# Mutating a nanobody against an antibiotic biosynthesis monooxygenase

Target, an antibiotic biosynthesis monooxygenase from Actinomycetes: MPVVYRVDKFQVPEAVRDEFWGHVRRTHEILRHQHGFLDDALLEQHSGPGRFNAVTIVRWSSEDDLPAARAAAEAGHRKAGFTPAAFFARTGIEADVANYVETTSG

Starting nanobody, numbered sequentially rather than by an antibody scheme: EVQLVESGGGVVQPGGSLRLSCAASGFTLSSYFMYWYRQAAGIERELIAAITVGGITLYVDSVKGRFTISRDNSENTMYLQMNSLRAEDTGLYYCARPERPNDDSIYGEPLIWGQGTLVTVSS

Folding the sequences together gives this model.
């Protein structure tokens, strides 16, 4: 099974930047304890014309680890009183989420 | 139209078994991560089991070793075999799929739910 790159891209209004990263950091702390977690990166746009100003990446050893990670995140959000869909709707944050695998060399 | 219909719930004594079914229509079940959730009275739904597109099964600790998720792609149906049932397993059982294939969103993207089937474990 190939390593899976979970890449979430966000357009985050400046007014909610610190609140956004607070929720993301809490979420990624949960993910770091899950089976199959390899590493993560929490990135802000430094330069360039791309429309997303925040990107998070998590590498998982297999796609088979993703359902348990989702369950742990949901439980953690519930404990924190965090409702991501309502938060994004209130703040206007846009998200583009997908899983990627490395291309084969040929 | 996308639909999920659960069945197979009922009243069973502790130590007993039940097999739940989740019949899918309007989509190919094997193209999606599929989930079983349960909801006990007064609490939120919780994930208990999942099956990946590749057919790998995952369980939360409270059901591991007692419950088995499976699917029959020719029937477009997912199953939950529940053995060694306990009173704390009482609740409404739902199957669910994400809105998109392979979508494992951790930031609250909606799931599509069935109506649920009731399991009551009592002596």
């Amino acid at each position: 099974m190939p390593v899976v790159y979970r890449v979430d891209k966000f357009q985050v209004p400046e007014a909610v930047r610190d609140e956004f990263w607070g929720h993301v950091r809490r979420t990624h702390e949960i993910l770091r304890h899950q089976h199959g977690f390899l590493d993560d990166a929490l990135l802000e746009q430094h330069s360039g014309p791309g429309r997303f100003n925040a990107v998070t990446i998590v590498r998982w050893s297999s796609e088979d680890d993703l359902p348990a990670a989702r369950a742990a995140a949901e439980a953690g959000h519930r404990k924190a009183g965090f409702t991501p869909a309502a938060f994004f709707a209130r703040t206007g944050i846009e998200a583009d989420v997908a899983n990627y695998v490395e291309t084969t060399s040929g | 139209e996308v639909q999920l219909v659960e069945s197979g719930g009922g009243v069973v004594q502790p130590g007993g078994s039940l097999r739940l079914s989740c019949a899918a229509s309007g989509f190919t079940l094997s193209s999606y991560f599929m989930y079983w959730y349960r909801q006990a009275a007064g609490i939120e739904r919780e994930l208990i089991a999942a099956i990946t597109v590749g057919g790998i099964t995952l369980y939360v600790d409270s059901v591991k070793g007692r419950f088995t998720i499976s699917r029959d792609n020719s029937e477009n149906t997912m199953y939950l075999q529940m053995n060694s049932l306990r009173a704390e397993d009482t609740g409404l059982y739902y199957c669910a799929r994400p809105e998109r294939p392979n979508d494992d969103s951790i930031y609250g993207e909606p799931l599509i739910w069935g109506q649920g089937t009731l399991v009551t474990v009592s002596s």

Every structure and every effect on binding described here is computed, not measured.

1. The first trial combines Y35I/A50K/L58T/D103T. The nanobody's Tyr35 (CDR1), Ala50 and Leu58 (both CDR2) rest against target Pro67. Tyr35 also meets target Arg70, which Asp103 (CDR3) grazes. Is the variant predicted to bind more strongly than the starting design, our first baseline? Result: No, it appears to bind more weakly. It cannot be placed reliably on the target, so the cause is uncertain, though a long lysine may crowd Pro67.

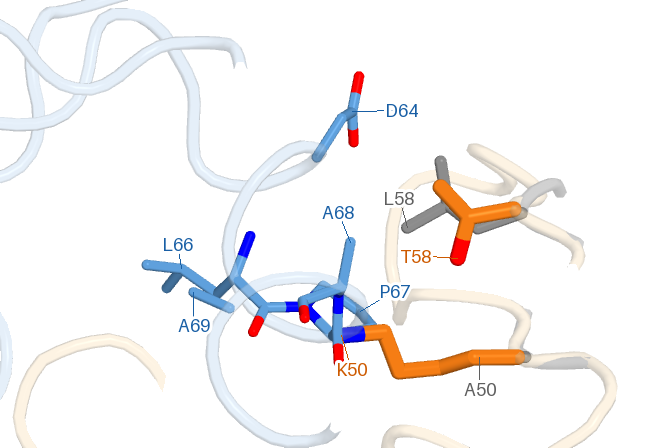
L58T and A50K overlaid on the earlier design's pose near target Pro67 and Ala68, with old side chains gray, new ones orange and target residues blue. In every panel, a dashed line is a polar contact in that particular model; some don't hold up in repeat predictions, and the text doesn't count them.

2. In V53T/D104S, Val53 (CDR2) has no lasting contact, while Asp104 (CDR3) forms a salt bridge with target Arg6, hydrogen-bonds to Asn99 and leans on Leu66. Will the target be bound less tightly? Result: No, more tightly by prediction, and this variant becomes the baseline. Ser104 hydrogen-bonds to the backbone of target Leu66 and, through its own backbone, to Arg6, while Thr53 brushes target Glu63. Nanobody Asn102 gains a hydrogen bond to Glu63, and nanobody Leu58 reaches target Ala68. A compact, neutral hydroxyl may fit here better than a carboxylate, but neither mutation is tested alone.

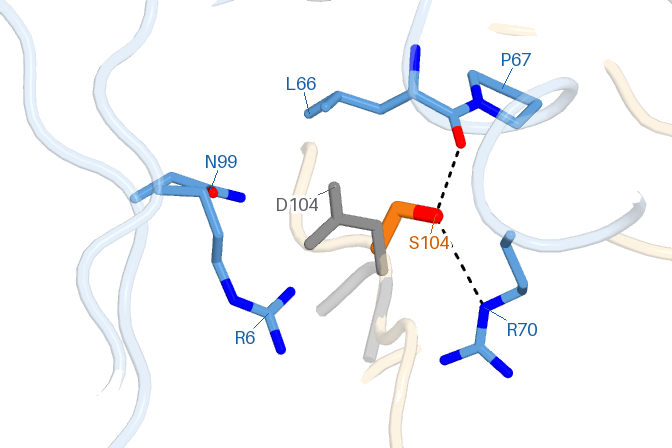
D104S among target Arg6, Leu66 and Asn99.

3. S104R puts arginine in place of the serine bonded to target Arg6 and Leu66. True or false: variant and baseline are expected to bind about equally? Result: False; predicted binding is worse, and Ser104 stays. No dependable pose emerges, but arginine is plausibly too bulky, and it would bring positive charge near target Arg6 and Arg70.

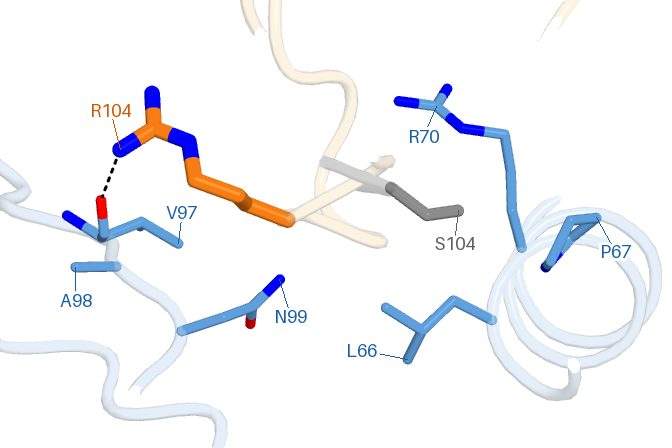
S104R near target Leu66, Arg70 and Asn99.

4. Y35P/T52N replaces Tyr35, which lies against target Arg70, and Thr52 (CDR2), which hydrogen-bonds to target Asp64 and touches Pro67. What is the predicted effect on binding? Result: Negative, and strongly so. The model settles on no clear arrangement. Proline removes an aromatic ring and may distort the backbone, while asparagine changes the hydrogen-bond geometry; either could be responsible.

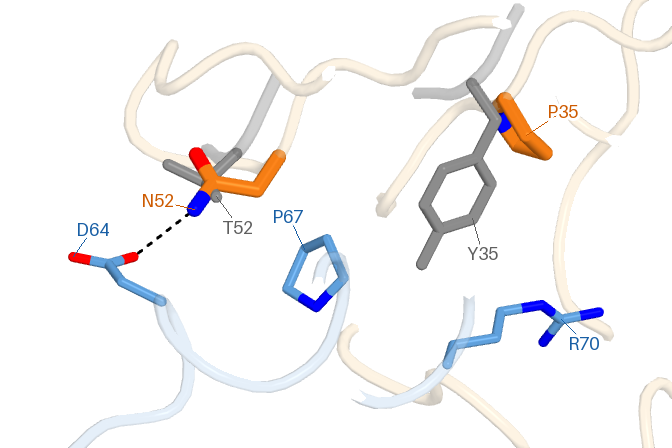
T52N and Y35P beside target Asp64, Pro67 and Arg70.

5. S105P changes a CDR3 serine whose backbone hydrogen-bonds to target Arg70. Is the variant a stronger or weaker binder? Result: Neither; it is predicted to be about on par, so the baseline keeps Ser105. Proline preserves the bond and adds packing against Arg70, suggesting that the loop's shape already accommodates its ring.

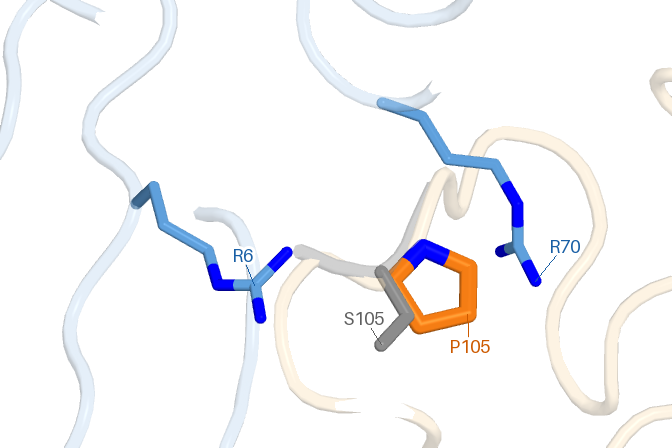
S105P with target Arg6 and Arg70.

6. F33Y/S105W alters the same serine along with Phe33 (CDR1), which sits against target Glu63 and Pro67. Is this variant predicted to bind more strongly? Result: No, it appears weaker and is set aside. Its placement is uncertain. Tryptophan may be too large beside target Arg70, or tyrosine's added hydroxyl may fit poorly.

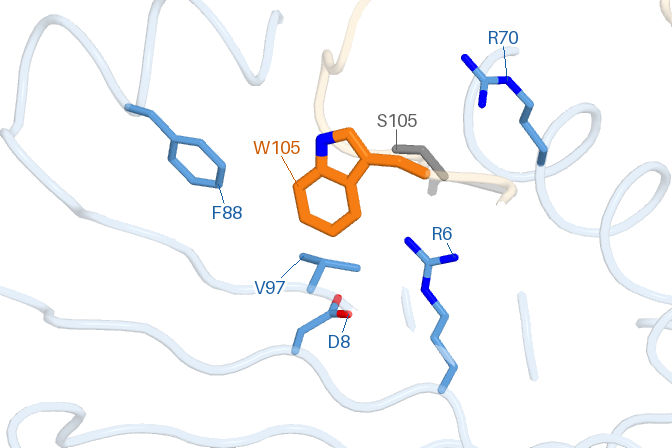
S105W near target Arg6, Asp8, Arg70 and Phe88.

7. F33N by itself exchanges the ring on target Glu63 and Pro67 for a small amide. Will the target be held less tightly? Result: Yes, less tightly according to the prediction, so Phe33 stays. Asn33 loses Glu63 and only skims Pro67, which suggests that this spot needs the ring's broad, nonpolar surface.

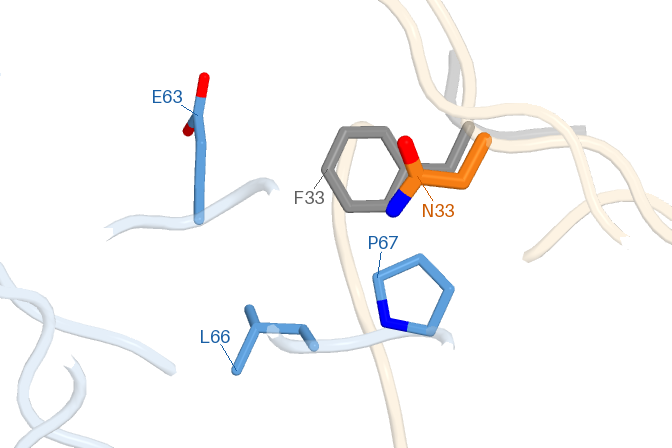
F33N facing target Glu63, Leu66 and Pro67.

8. S104E introduces a negative charge where the serine bonds to target Arg6 and Leu66. True or false: this variant and the baseline bind about equally? Result: False; the variant is computed to bind worse. There is no trustworthy pose to inspect, but since glutamate and arginine both lose to serine, size or the missing hydroxyl probably matters more than the sign of the charge.

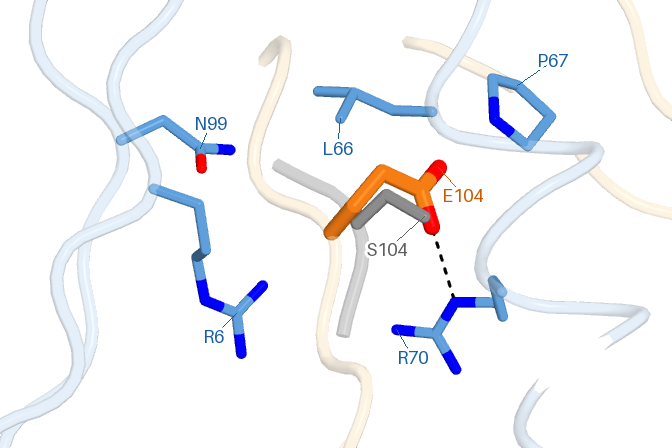
S104E among target Arg6, Leu66 and Arg70.

9. I56L/D103N makes two conservative swaps, at Ile56 (CDR2), which rests on target Asp64, and at Asp103, which now lightly touches target Asn99. What is the modelled effect on binding? Result: Negative, and neither mutation is kept. Leu56 still meets Asp64, and Asn103 grazes target Val97 and Asn99, so the contacts do not explain the loss.

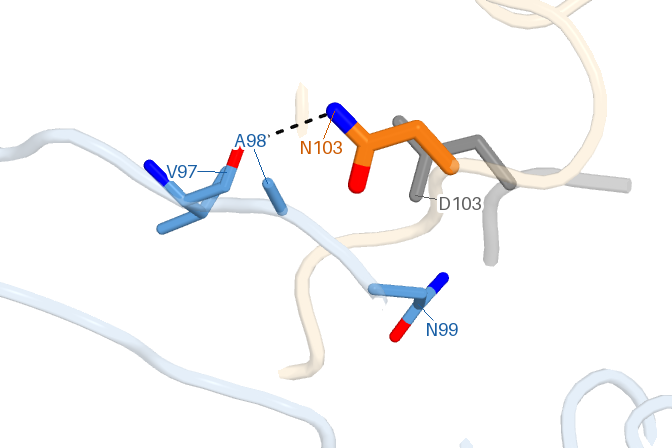
D103N beside target Val97, Ala98 and Asn99.

10. Y35A/T52S trims both the tyrosine on target Arg70 and the threonine on target Asp64 and Pro67. Is this a stronger or weaker binder than the baseline? Result: Much weaker, as predicted, with no reliable placement. Serine keeps a hydroxyl, but the tyrosine ring and the threonine methyl are gone, so lost packing is a likely cause. As in trial 4, the two positions change together and cannot be judged separately.

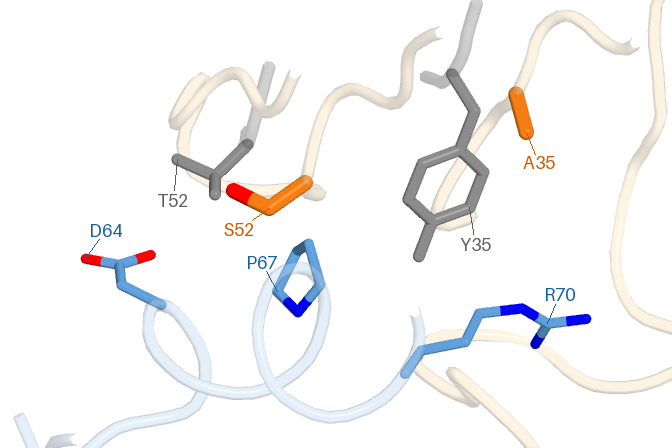
T52S and Y35A with target Asp64, Pro67 and Arg70.

11. D103E/S104K/S105R/E109D reworks CDR3. Ser104 bonds to target Arg6 and Leu66, and Ser105 to target Arg70. Asp103 brushes target Asn99, as Glu109 does target Arg70 and Val97. Is stronger binding predicted? Result: No, it appears far weaker, and the baseline stands. The pose is unresolved, but two long, positive side chains could crowd the site and repel the target's arginines.

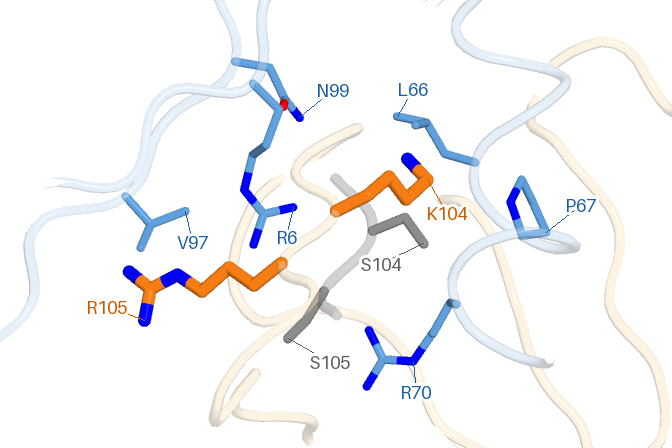
S104K and S105R near target Arg6, Leu66 and Arg70.

12. G54S adds a side chain to a CDR2 glycine that has no consistent contact with the target. Will the target be bound less tightly? Result: No, it is predicted to be bound more tightly, and Ser54 joins the baseline. The serine hydrogen-bonds to target Asp64, already a partner of nanobody Thr52. An additional donor for that acidic residue probably explains the gain.

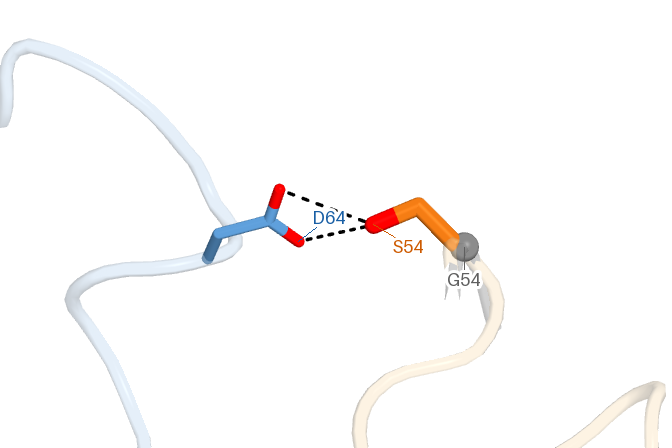
G54S next to target Asp64.

13. I56V/L58F/R100Y/S105P spans CDR2 and CDR3. Ile56 lies on target Asp64, and Leu58 on target Pro67 and Ala68. The nanobody's Arg100 has no stable target contact, and its Ser105 now only skims target Arg6 and Arg70. True or false: binding stays about the same? Result: False; the variant is predicted to bind better, and all four mutations carry forward. Phe58 covers target Pro67, Ala68 and now Ala71, a nonpolar helix patch well suited to a ring. Val56 keeps the Asp64 contact, and Tyr100 remains unengaged. Pro105 nestles against Arg70 and forms a backbone hydrogen bond with it. Nanobody Ile106 gains a backbone hydrogen bond to target His77, and nanobody Glu109 a salt bridge to target Arg6. Since S105P alone is neutral in trial 5, the gain probably depends on the other mutations or on the combination.

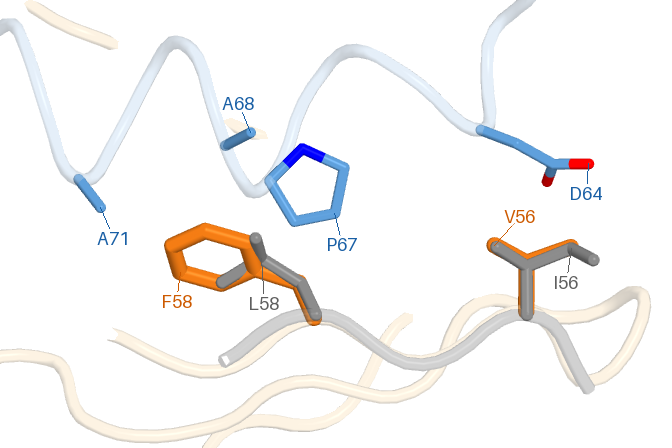
L58F and I56V against target Asp64, Pro67, Ala68 and Ala71.

14. Y107N replaces a CDR3 tyrosine lodged among target Phe10, Thr27, His77 and Phe88. What is the expected effect on binding? Result: Negative, so Tyr107 stays. Asn107 finds a hydrogen bond to target Asp8 but retains only Phe88 of the old partners. The polar bond apparently cannot make up for underfilling a largely aromatic pocket.

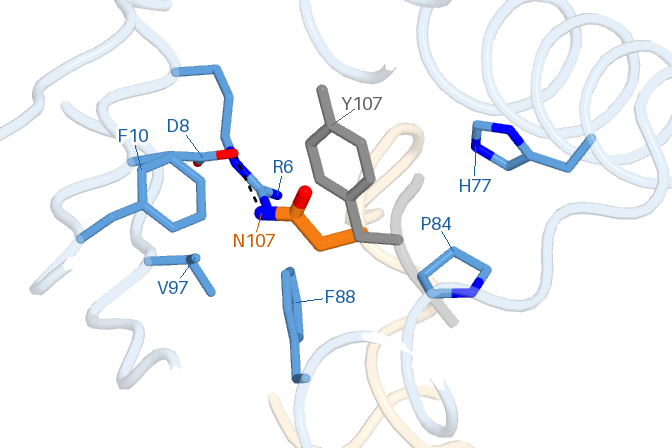
Y107N among target Asp8, Phe10, His77 and Phe88.

15. F33G/V56I/S104D/P105S removes the ring lying on target Glu63, Leu66 and Pro67, and restores three starting residues. At those positions, Val56, Ser104 and Pro105 engage target Asp64, Leu66 and Arg70, respectively. Is the variant stronger or weaker? Result: Far weaker in the model, and it is dropped. Gly33 has no persistent contact, Ser105 keeps only glancing ones, and nanobody Ile106 and Tyr107 lose their hold on target His77. Ile56 still meets Asp64, Asp104 regains its salt bridge to target Arg6, and nanobody Thr53 bonds to Glu63. The losses seem to outweigh these polar gains, consistent with trial 7.

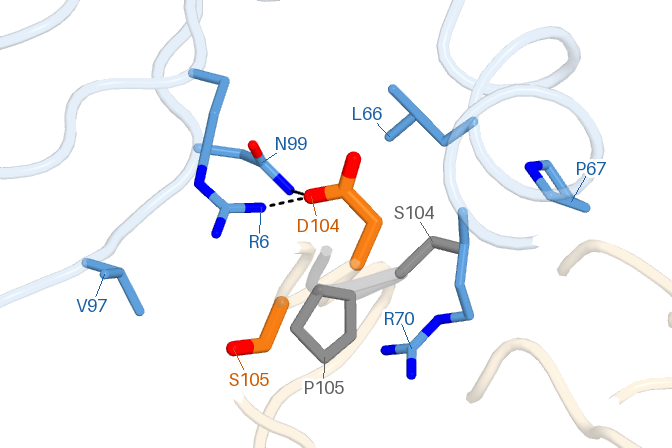
S104D and P105S near target Arg6, Leu66 and Arg70.

16. A50R/S104G/I106P/Y107F changes Ala50 on target Pro67, Ser104 on target Leu66, Tyr107 in the aromatic pocket, and Ile106, which touches target Leu31 and Ala73 and bonds through its backbone to His77. Is the variant predicted to bind more strongly? Result: No, it appears to bind far more weakly and is not kept. Without a credible pose, the reasons are guesses: arginine may crowd Pro67, and adjacent glycine and proline may reshape CDR3. The value of the tyrosine's hydroxyl remains unknown.

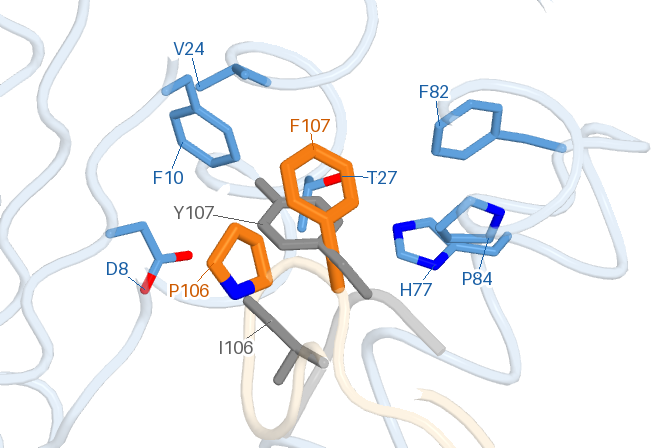
Y107F and I106P near target Phe10, Thr27 and His77.

The best design comes from trial 13. It carries V53T/G54S/I56V/L58F/R100Y/D104S/S105P and is predicted to bind far better than the starting nanobody, with a confidently modelled interface.

Final sequence: EVQLVESGGGVVQPGGSLRLSCAASGFTLSSYFMYWYRQAAGIERELIAAITTSGVTFYVDSVKGRFTISRDNSENTMYLQMNSLRAEDTGLYYCARPEYPNDSPIYGEPLIWGQGTLVTVSS

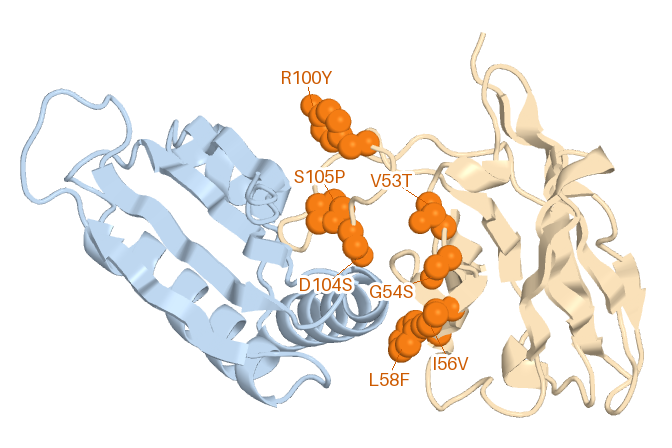
The final complex, with the target pale blue, the nanobody pale orange and side chains that differ from the start as orange spheres.

The predictions favor a binder that covers the target helix from Glu63 to Arg78. Aromatic nanobody residues Phe33, Tyr35 and Phe58, together with small Ala50, surround target Pro67, while the hydroxyls of nanobody Thr52 and Ser54 suit target Asp64. Framework Tyr37, never varied, hydrogen-bonds to target Arg70 and Glu74. In CDR3, the favored design has a small serine at 104, proline or serine at 105, nonpolar Ile106, and a large ring at 107 for the pocket at target Phe10 and Phe88. Single mutations give the clearest support for nanobody Phe33, Ser54, Ser104 and Tyr107.

The predictions disfavor shrinking the nanobody's rings at 33 or 107, placing long side chains of either charge at 104, and replacing Tyr35 and Thr52 together. Bulky residues at 50 or 105 also look risky, though they appear only in combinations. On this target, a new hydrogen bond or salt bridge does not seem to repay the loss of good packing.